Interviewer: One methionine at the end of a target helix has four antibody side chains gathered around it. The target is a helix-turn-helix domain-containing protein from Burkholderiales: MSKSTATSEQYKRIVEALRMRPQTSYDLRRLGIYQAATRIKELRDRFGYLITTDRVVIVDRDGYRHARVALYTLVAEPAEASIASRAPALR

Our starting binder is an antibody Fv: VH: DVQLVESGGGLVQPGGSRKLSCAASGFTFSYYGMHWVRQAPEMGLEWVAYISYSGSLAYYGDTVKGRFTISRDNPKNTLFLQMTSLRSEDTAMYYCARGALYGGLRLQFFEYWGQGTSVTVSS VL: NIMLTQSPSSLAVSAGERVTMSCKSTQSLFLSSLNKNFLAWYQQKPGQSPKLLIYWGSTRASGVPDRFTGSGSGTDFTLTINSVQPEDLAVYYCHQILLGTTFGGGTKLEIK

This is the structural model for those sequences.
Amino acid sequence: MSKSTATSEQYKRIVEALRMRPQTSYDLRRLGIYQAATRIKELRDRFGYLITTDRVVIVDRDGYRHARVALYTLVAEPAEASIASRAPALR
Amino acid sequence: DVQLVESGGGLVQPGGSRKLSCAASGFTFSYYGMHWVRQAPEMGLEWVAYISYSGSLAYYGDTVKGRFTISRDNPKNTLFLQMTSLRSEDTAMYYCARGALYGGLRLQFFEYWGQGTSVTVSS
Amino acid sequence: NIMLTQSPSSLAVSAGERVTMSCKSTQSLFLSSLNKNFLAWYQQKPGQSPKLLIYWGSTRASGVPDRFTGSGSGTDFTLTINSVQPEDLAVYYCHQILLGTTFGGGTKLEIK
């Protein structure tokens, strides 16, 4: 119910953010996405998004180094979402 | 032909406000996220803000966060930058920019730039 | 945040000379999953907007002459102009989009 509605909005936020640049799990957390790995898996498996995962080093705001942070990169979108993610009617 | 034309610059007092516009043509504006990039006189380039295609997400550079608001009017093919609490260090040429799509990847390297509009913050 | 350090800050050469300039990143811009470096070069001629020159570290943008070559990977990147022309007078900027988005400070190229 409310959780599934929140998840649908999370997919939109993730995809819009990834269209700007690669996003770390920390970046996605700032967008309210606390289970980024789960949402990314769902985007791949259920919706056909091609998203790569790499591990990178991040230095946080306090200067602490975090190794092996997930970095997600949007490589390709499913045809119905490609470029025109707003809806085909906008074409 | 992709075209981006900025306007709305000029002289502004410190603490003042200014709204910049960027008119887009030659592509489907509502399909693309858009950026503002600025360049102070005799200085390098500084990324200012990004807005997603729908307008639902915006990101800001640390130097403008809390003072600038990026927005868009997709039916009018127009990007905006609302600037408030302006400081002398905001004096710059302001460019709007768009990335390219290549090989299915979204490139946020700026292939298309406007000519810029100048903002001068001076008492 | 990733910092990009360009060197030299300026240089002057004669037309026809070979020029190299450096962009160094505080961490790797290479993603092995994509085999790509998230680094671009821009040329800004006096009084003009920046123009995309090189992306993915080494791929020339449309219409860019063969004399411009991007090379390097990871943290160290080089822009080379094999035979400088008078119209190459510009400031050259590197730009990364891997973690945040930042520009280097620029290298000013003058032609003697």

Designer: That methionine is M20. Numbering is sequential along each chain, with no antibody scheme; binder residues are marked heavy or light, and the rest are the target's. All structures and binding effects here come from computation rather than measurement.

Interviewer: If we make Y to F at heavy position 50 and Y to R at heavy position 53, do we lose affinity?

Designer: No, predicted affinity is kept. Heavy F50 still rests against M20 without the hydroxyl. Heavy R53 loses contact with E16 and puts a positive charge beside R19, apparently at little net cost. The starting design remains the current lead.

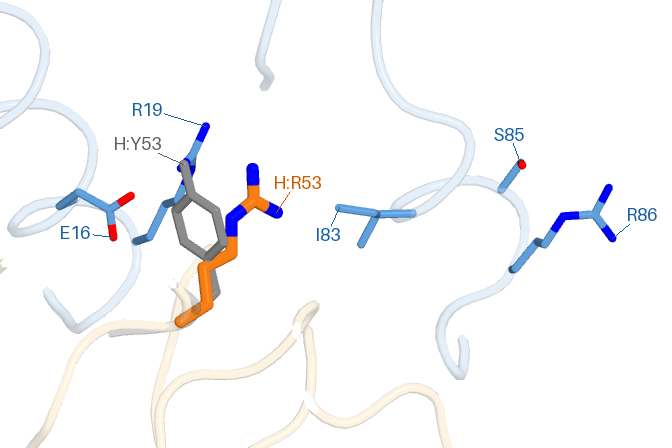
Y to R at heavy position 53, with the old side chain gray, the new one orange, and target residues including E16 and R19 blue. Only one of the repeated predictions is pictured each time, with dashes for its possible hydrogen bonds; some don't hold up in repeat predictions, and the text doesn't count them.

Interviewer: What does Y to F at heavy position 50 do alongside L to G at light position 31?

Designer: It severely impairs predicted binding. Light L31 lies against D54 and L71, whereas glycine only grazes D54. Since the previous mutant tolerates heavy F50, I suspect the missing leucine side chain, or a floppier loop.

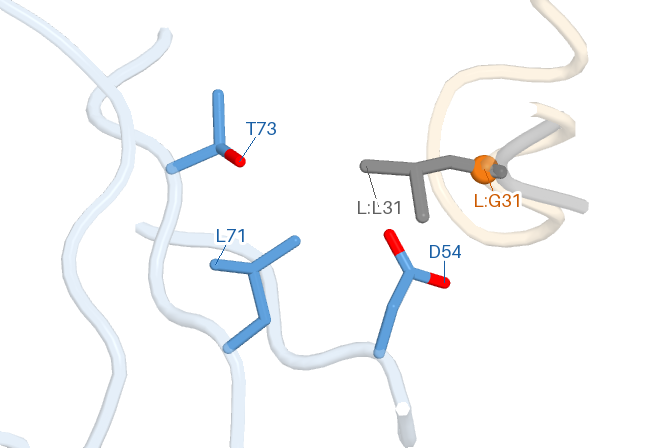
L to G at light position 31, near target D54, L71 and T73.

Interviewer: Do we gain affinity from S to D at heavy position 54 with S to F at light position 33?

Designer: No, modelled affinity falls. Heavy D54 trades a hydrogen bond to E16 for a salt bridge with K12, and heavy S52 also lets go of E16. Light F33 touches T52 and D54 but lacks serine's hydrogen bonds to them. Either substitution could be responsible.

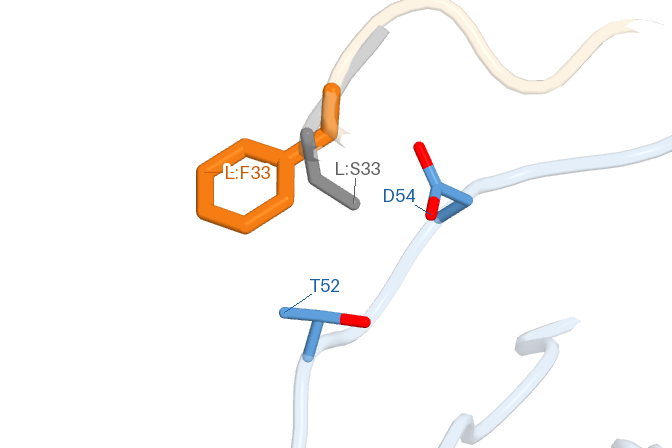
S to F at light position 33, beside target T52 and D54.

Interviewer: Suppose someone swaps in Y to R at heavy position 59 and L to V at heavy position 101. Is that an upgrade?

Designer: No, the prediction is more of a wash. Heavy R59 keeps contact with M20, plausibly through its hydrocarbon stem, and reaches target L31. Heavy V101 exchanges packing against I83 for a backbone hydrogen bond with L90.

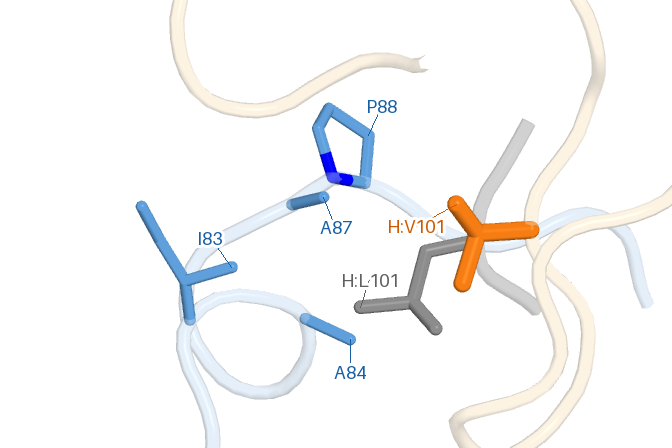
L to V at heavy position 101, with target I83, A84, A87 and P88.

Interviewer: Rate Y to F at heavy position 50 plus S to K at heavy position 52: positive, negative or null?

Designer: Strongly negative for predicted affinity, most likely. No reliable bound structure emerges, so the new contacts are unknown. Heavy S52 hydrogen-bonds to E16 in the current lead, and lysine may be too long for that space despite its complementary charge.

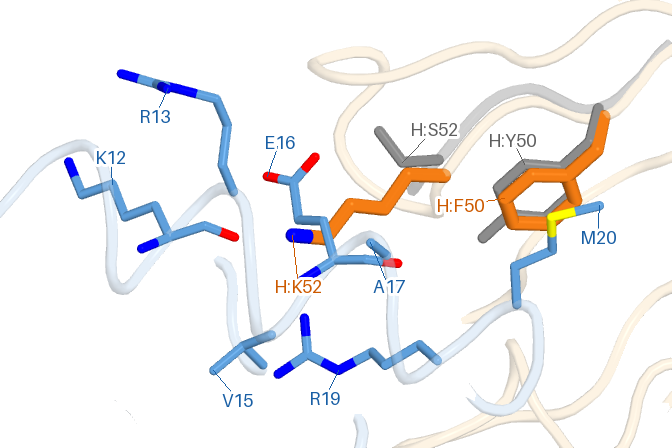
S to K at heavy position 52 and Y to F at heavy position 50, laid onto the earlier pose near target E16 and M20.

Interviewer: Can I order L to F at light position 31 with T to V at light position 101 without worrying about binding?

Designer: No, binding is expected to drop sharply, and the docking is uncertain. A rigid ring may fit poorly where light L31 meets D54 and L71. Light T101 has no stable target contact, but could matter for loop shape.

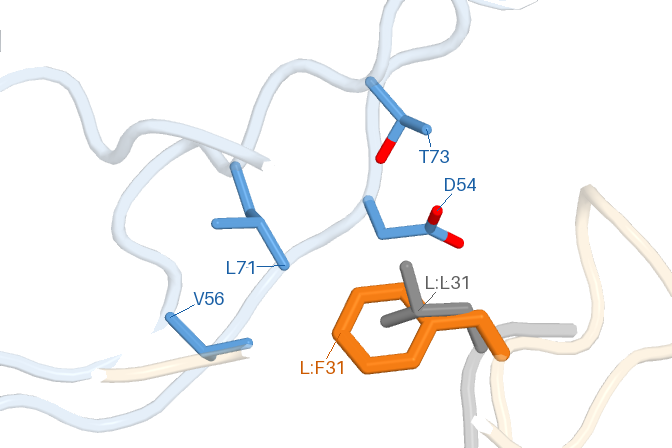
L to F at light position 31, with target D54, V56, L71 and T73.

Interviewer: If we make Q to L at heavy position 108 and S to R at light position 33, does affinity suffer?

Designer: No, computed affinity holds. Heavy Q108 presses on M20, while leucine merely brushes R19 through P22. Light R33 leans on D54 but gives up serine's hydrogen bonds. The contacts don't explain why these losses cost so little.

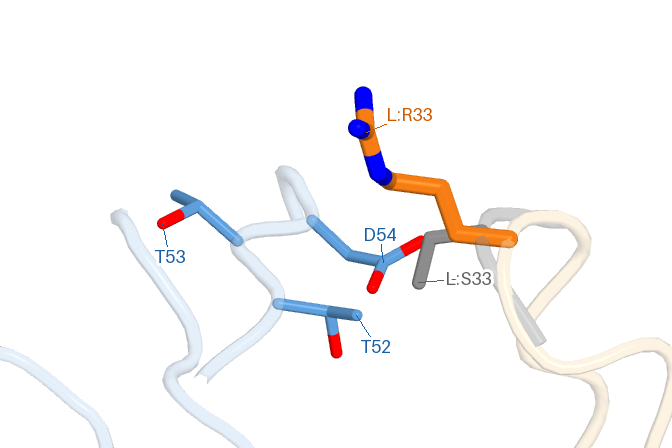
S to R at light position 33, alongside target T52, T53 and D54.

Interviewer: Explain what T to R at heavy position 28 and T to N at light position 101 do to binding.

Designer: They impair it in the prediction. Neither position holds a steady contact with the target before or after, so the interface offers no explanation.

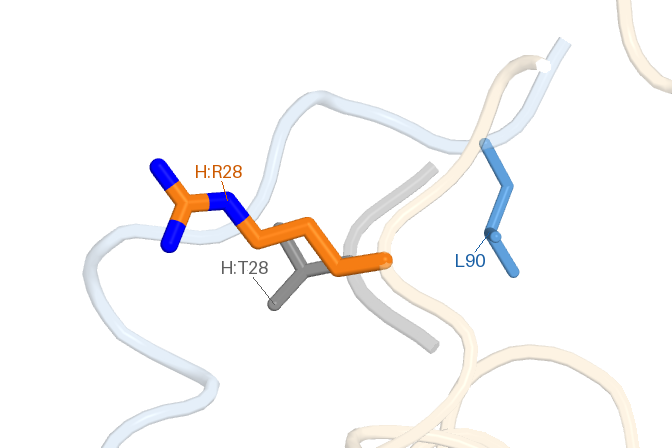
T to R at heavy position 28, with target L90.

Interviewer: Are L to Y at light position 34 and L to V at light position 99 a gain-of-affinity pair?

Designer: No, they greatly reduce predicted affinity, leaving no trustworthy pose. In the current lead, light L34 meets T73 and light L99 meets I58, both on target strands. Tyrosine might crowd the first, or valine fall short of the second.

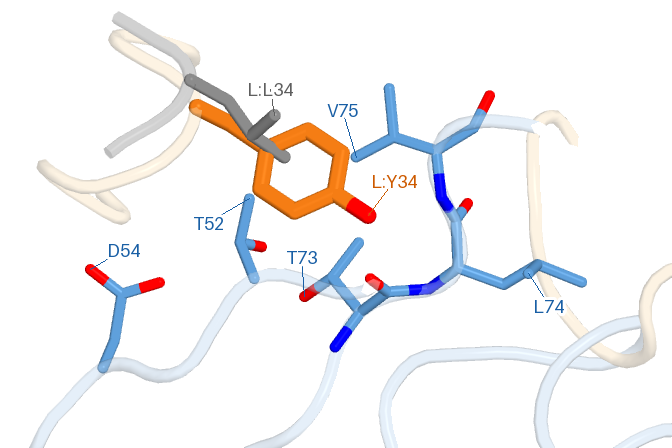
L to Y at light position 34, laid onto the earlier pose near target T52 and T73.

Interviewer: Suppose we take L to R at heavy position 101 and Q to Y at heavy position 108. An upgrade?

Designer: Yes, a predicted upgrade, and this mutant becomes the current lead. Where glutamine packs only against M20, heavy Y108 spreads across M20, R21 and P22 and hydrogen-bonds to the L74 backbone. Heavy R101 loses leucine's contact with I83. The pose shifts, bringing heavy Y53 and Y102 against R91. Tyrosine's broad ring and polar tip seem the likelier cause, though neither substitution appears alone.

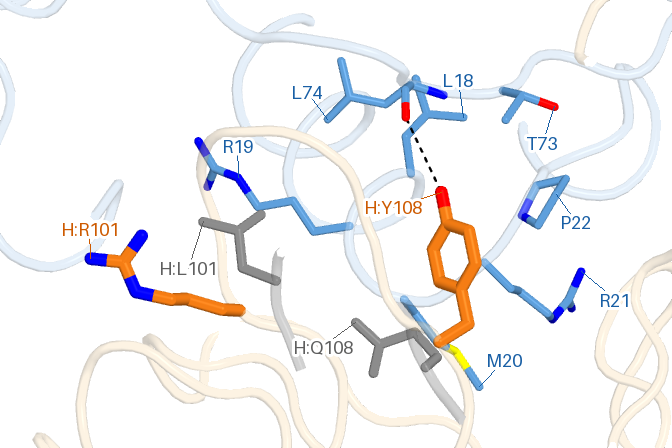
Q to Y at heavy position 108 and L to R at heavy position 101, with target M20, R21, P22 and L74.

Interviewer: How do you rate Y to S at heavy position 31 with G to A at heavy position 104?

Designer: Negative, most likely, for computed affinity. Heavy S31 loses a faint contact with R91, and heavy Y53 and Y102 leave that residue too. Heavy A104 finds no lasting partner, though replacing glycine could restrict the loop.

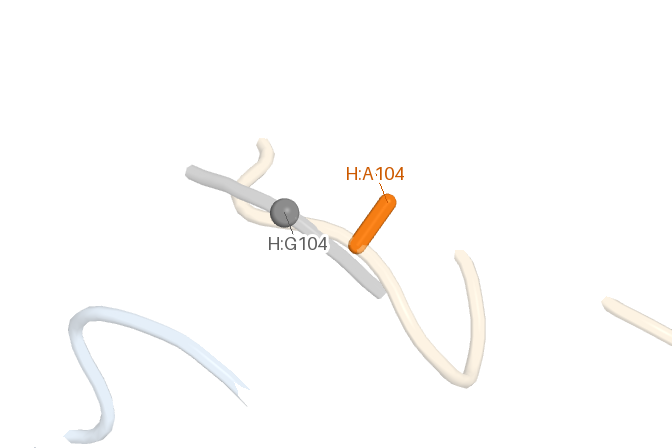
G to A at heavy position 104, with no target residue near enough to draw.

Interviewer: Can I safely order S to H at light position 32 and S to R at light position 33?

Designer: Yes, predicted binding holds steady. Light H32 turns a glancing contact with D54 into a backbone hydrogen bond. Light R33 keeps its own backbone bond there but loses the hydroxyl's bonds to T52 and D54. These changes may offset each other, and the current lead stays.

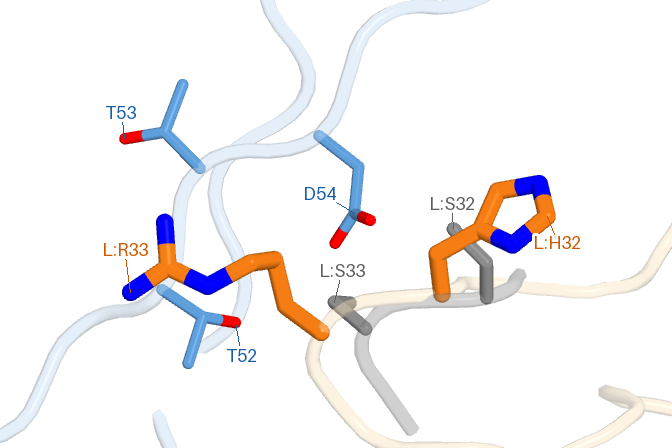
S to H at light position 32 and S to R at light position 33, beside target T52, T53 and D54.

Interviewer: If we make Y to P at heavy position 59 and F to S at light position 38, do we lose affinity?

Designer: No, we are predicted to gain it, and both substitutions join the current lead. Heavy P59 still touches M20, while light S38 gives up phenylalanine's contact with P22. Heavy Y108 now reaches L18 and heavy Y102 meets E77, although heavy S52 and Y53 release E16 and R19. Removing bulky rings may let neighbours settle differently, but I can't divide the credit.

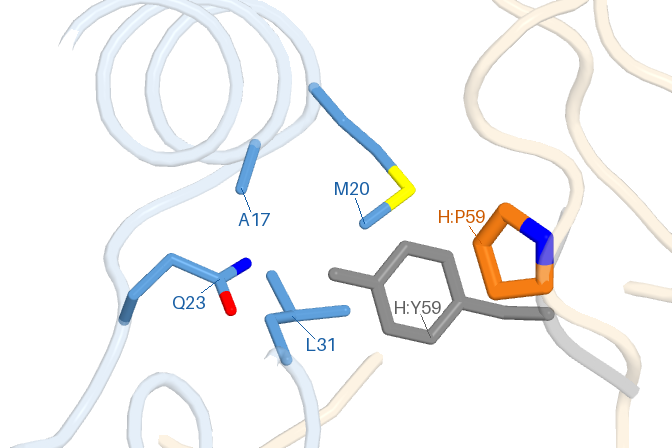
Y to P at heavy position 59, near target A17, M20, Q23 and L31.

Interviewer: What do G to N at heavy position 104 and R to I at heavy position 106 do?

Designer: They leave modelled binding about unchanged, so neither is kept. Both positions start with little or no contact. Heavy N104 adds hydrogen bonds to the E77 backbone, and heavy I106 sits against L74 and E77 while pairing backbones with V75. Heavy Y102 and G103 lose E77, however, so the loop may simply be trading contacts.

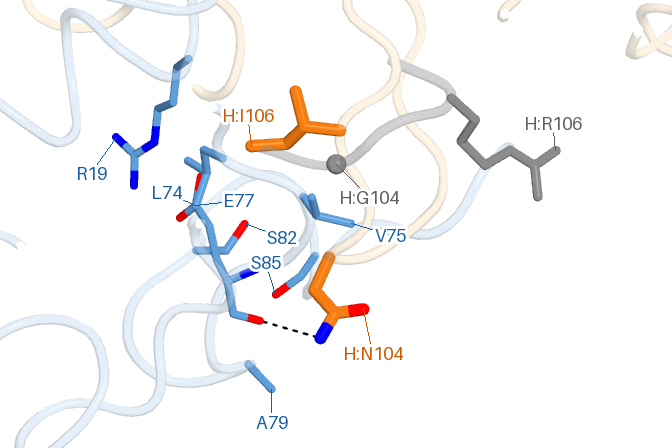
G to N at heavy position 104 and R to I at heavy position 106, with the old binder laid onto the new pose near target L74, V75 and E77.

Interviewer: Is L to I at light position 31 with S to A at light position 33 a gain for affinity?

Designer: No, predicted affinity falls steeply. Light I31 only skims D54, which leucine packs against, perhaps because isoleucine branches closer to the backbone. Light A33 still touches T52 but loses all of serine's hydrogen bonds to the target, and the pose moves.

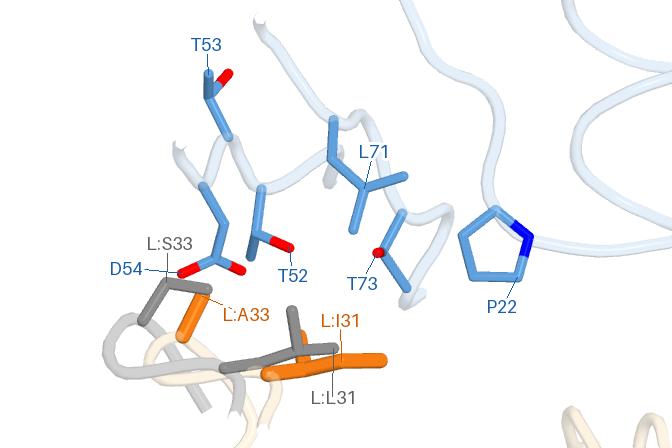
L to I at light position 31 and S to A at light position 33, with target P22, T52, D54 and T73.

Interviewer: Which design comes out best overall?

Designer: The current lead, predicted to bind far better than the start. It carries Y to P at heavy position 59, L to R at heavy position 101, Q to Y at heavy position 108 and F to S at light position 38: VH: DVQLVESGGGLVQPGGSRKLSCAASGFTFSYYGMHWVRQAPEMGLEWVAYISYSGSLAPYGDTVKGRFTISRDNPKNTLFLQMTSLRSEDTAMYYCARGARYGGLRLYFFEYWGQGTSVTVSS VL: NIMLTQSPSSLAVSAGERVTMSCKSTQSLFLSSLNKNSLAWYQQKPGQSPKLLIYWGSTRASGVPDRFTGSGSGTDFTLTINSVQPEDLAVYYCHQILLGTTFGGGTKLEIK

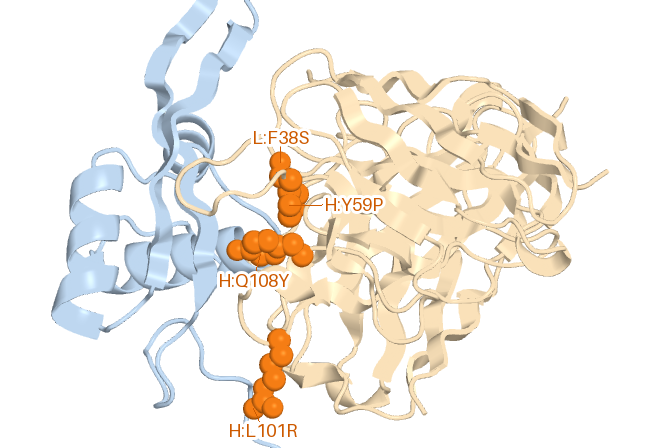
The final complex, with the target pale blue, the binder pale orange and side chains that differ from the start as orange spheres.

Interviewer: So what does this target want from a binder?

Designer: The predictions favor nonpolar surfaces around M20: an aromatic ring at heavy 50, proline at heavy 59 paired with a small serine at light 38, and tyrosine at heavy 108 paired with arginine at heavy 101. That tyrosine covers L18 through P22 and hydrogen-bonds to the target backbone. Heavy S56 and L57 hold E16; nearby, mutants with charged residues at heavy 52 or 54 fare worse.

Along the target's strands, the predictions favor keeping leucines at light 31, 34 and 99. Every mutant replacing light L31 fares far worse, even with isoleucine. Facing T52 and D54, light 33 seems to suit polar serine or arginine over phenylalanine or alanine. Light T101 also looks best left alone. Because the substitutions all come in pairs, each single-position preference remains an inference.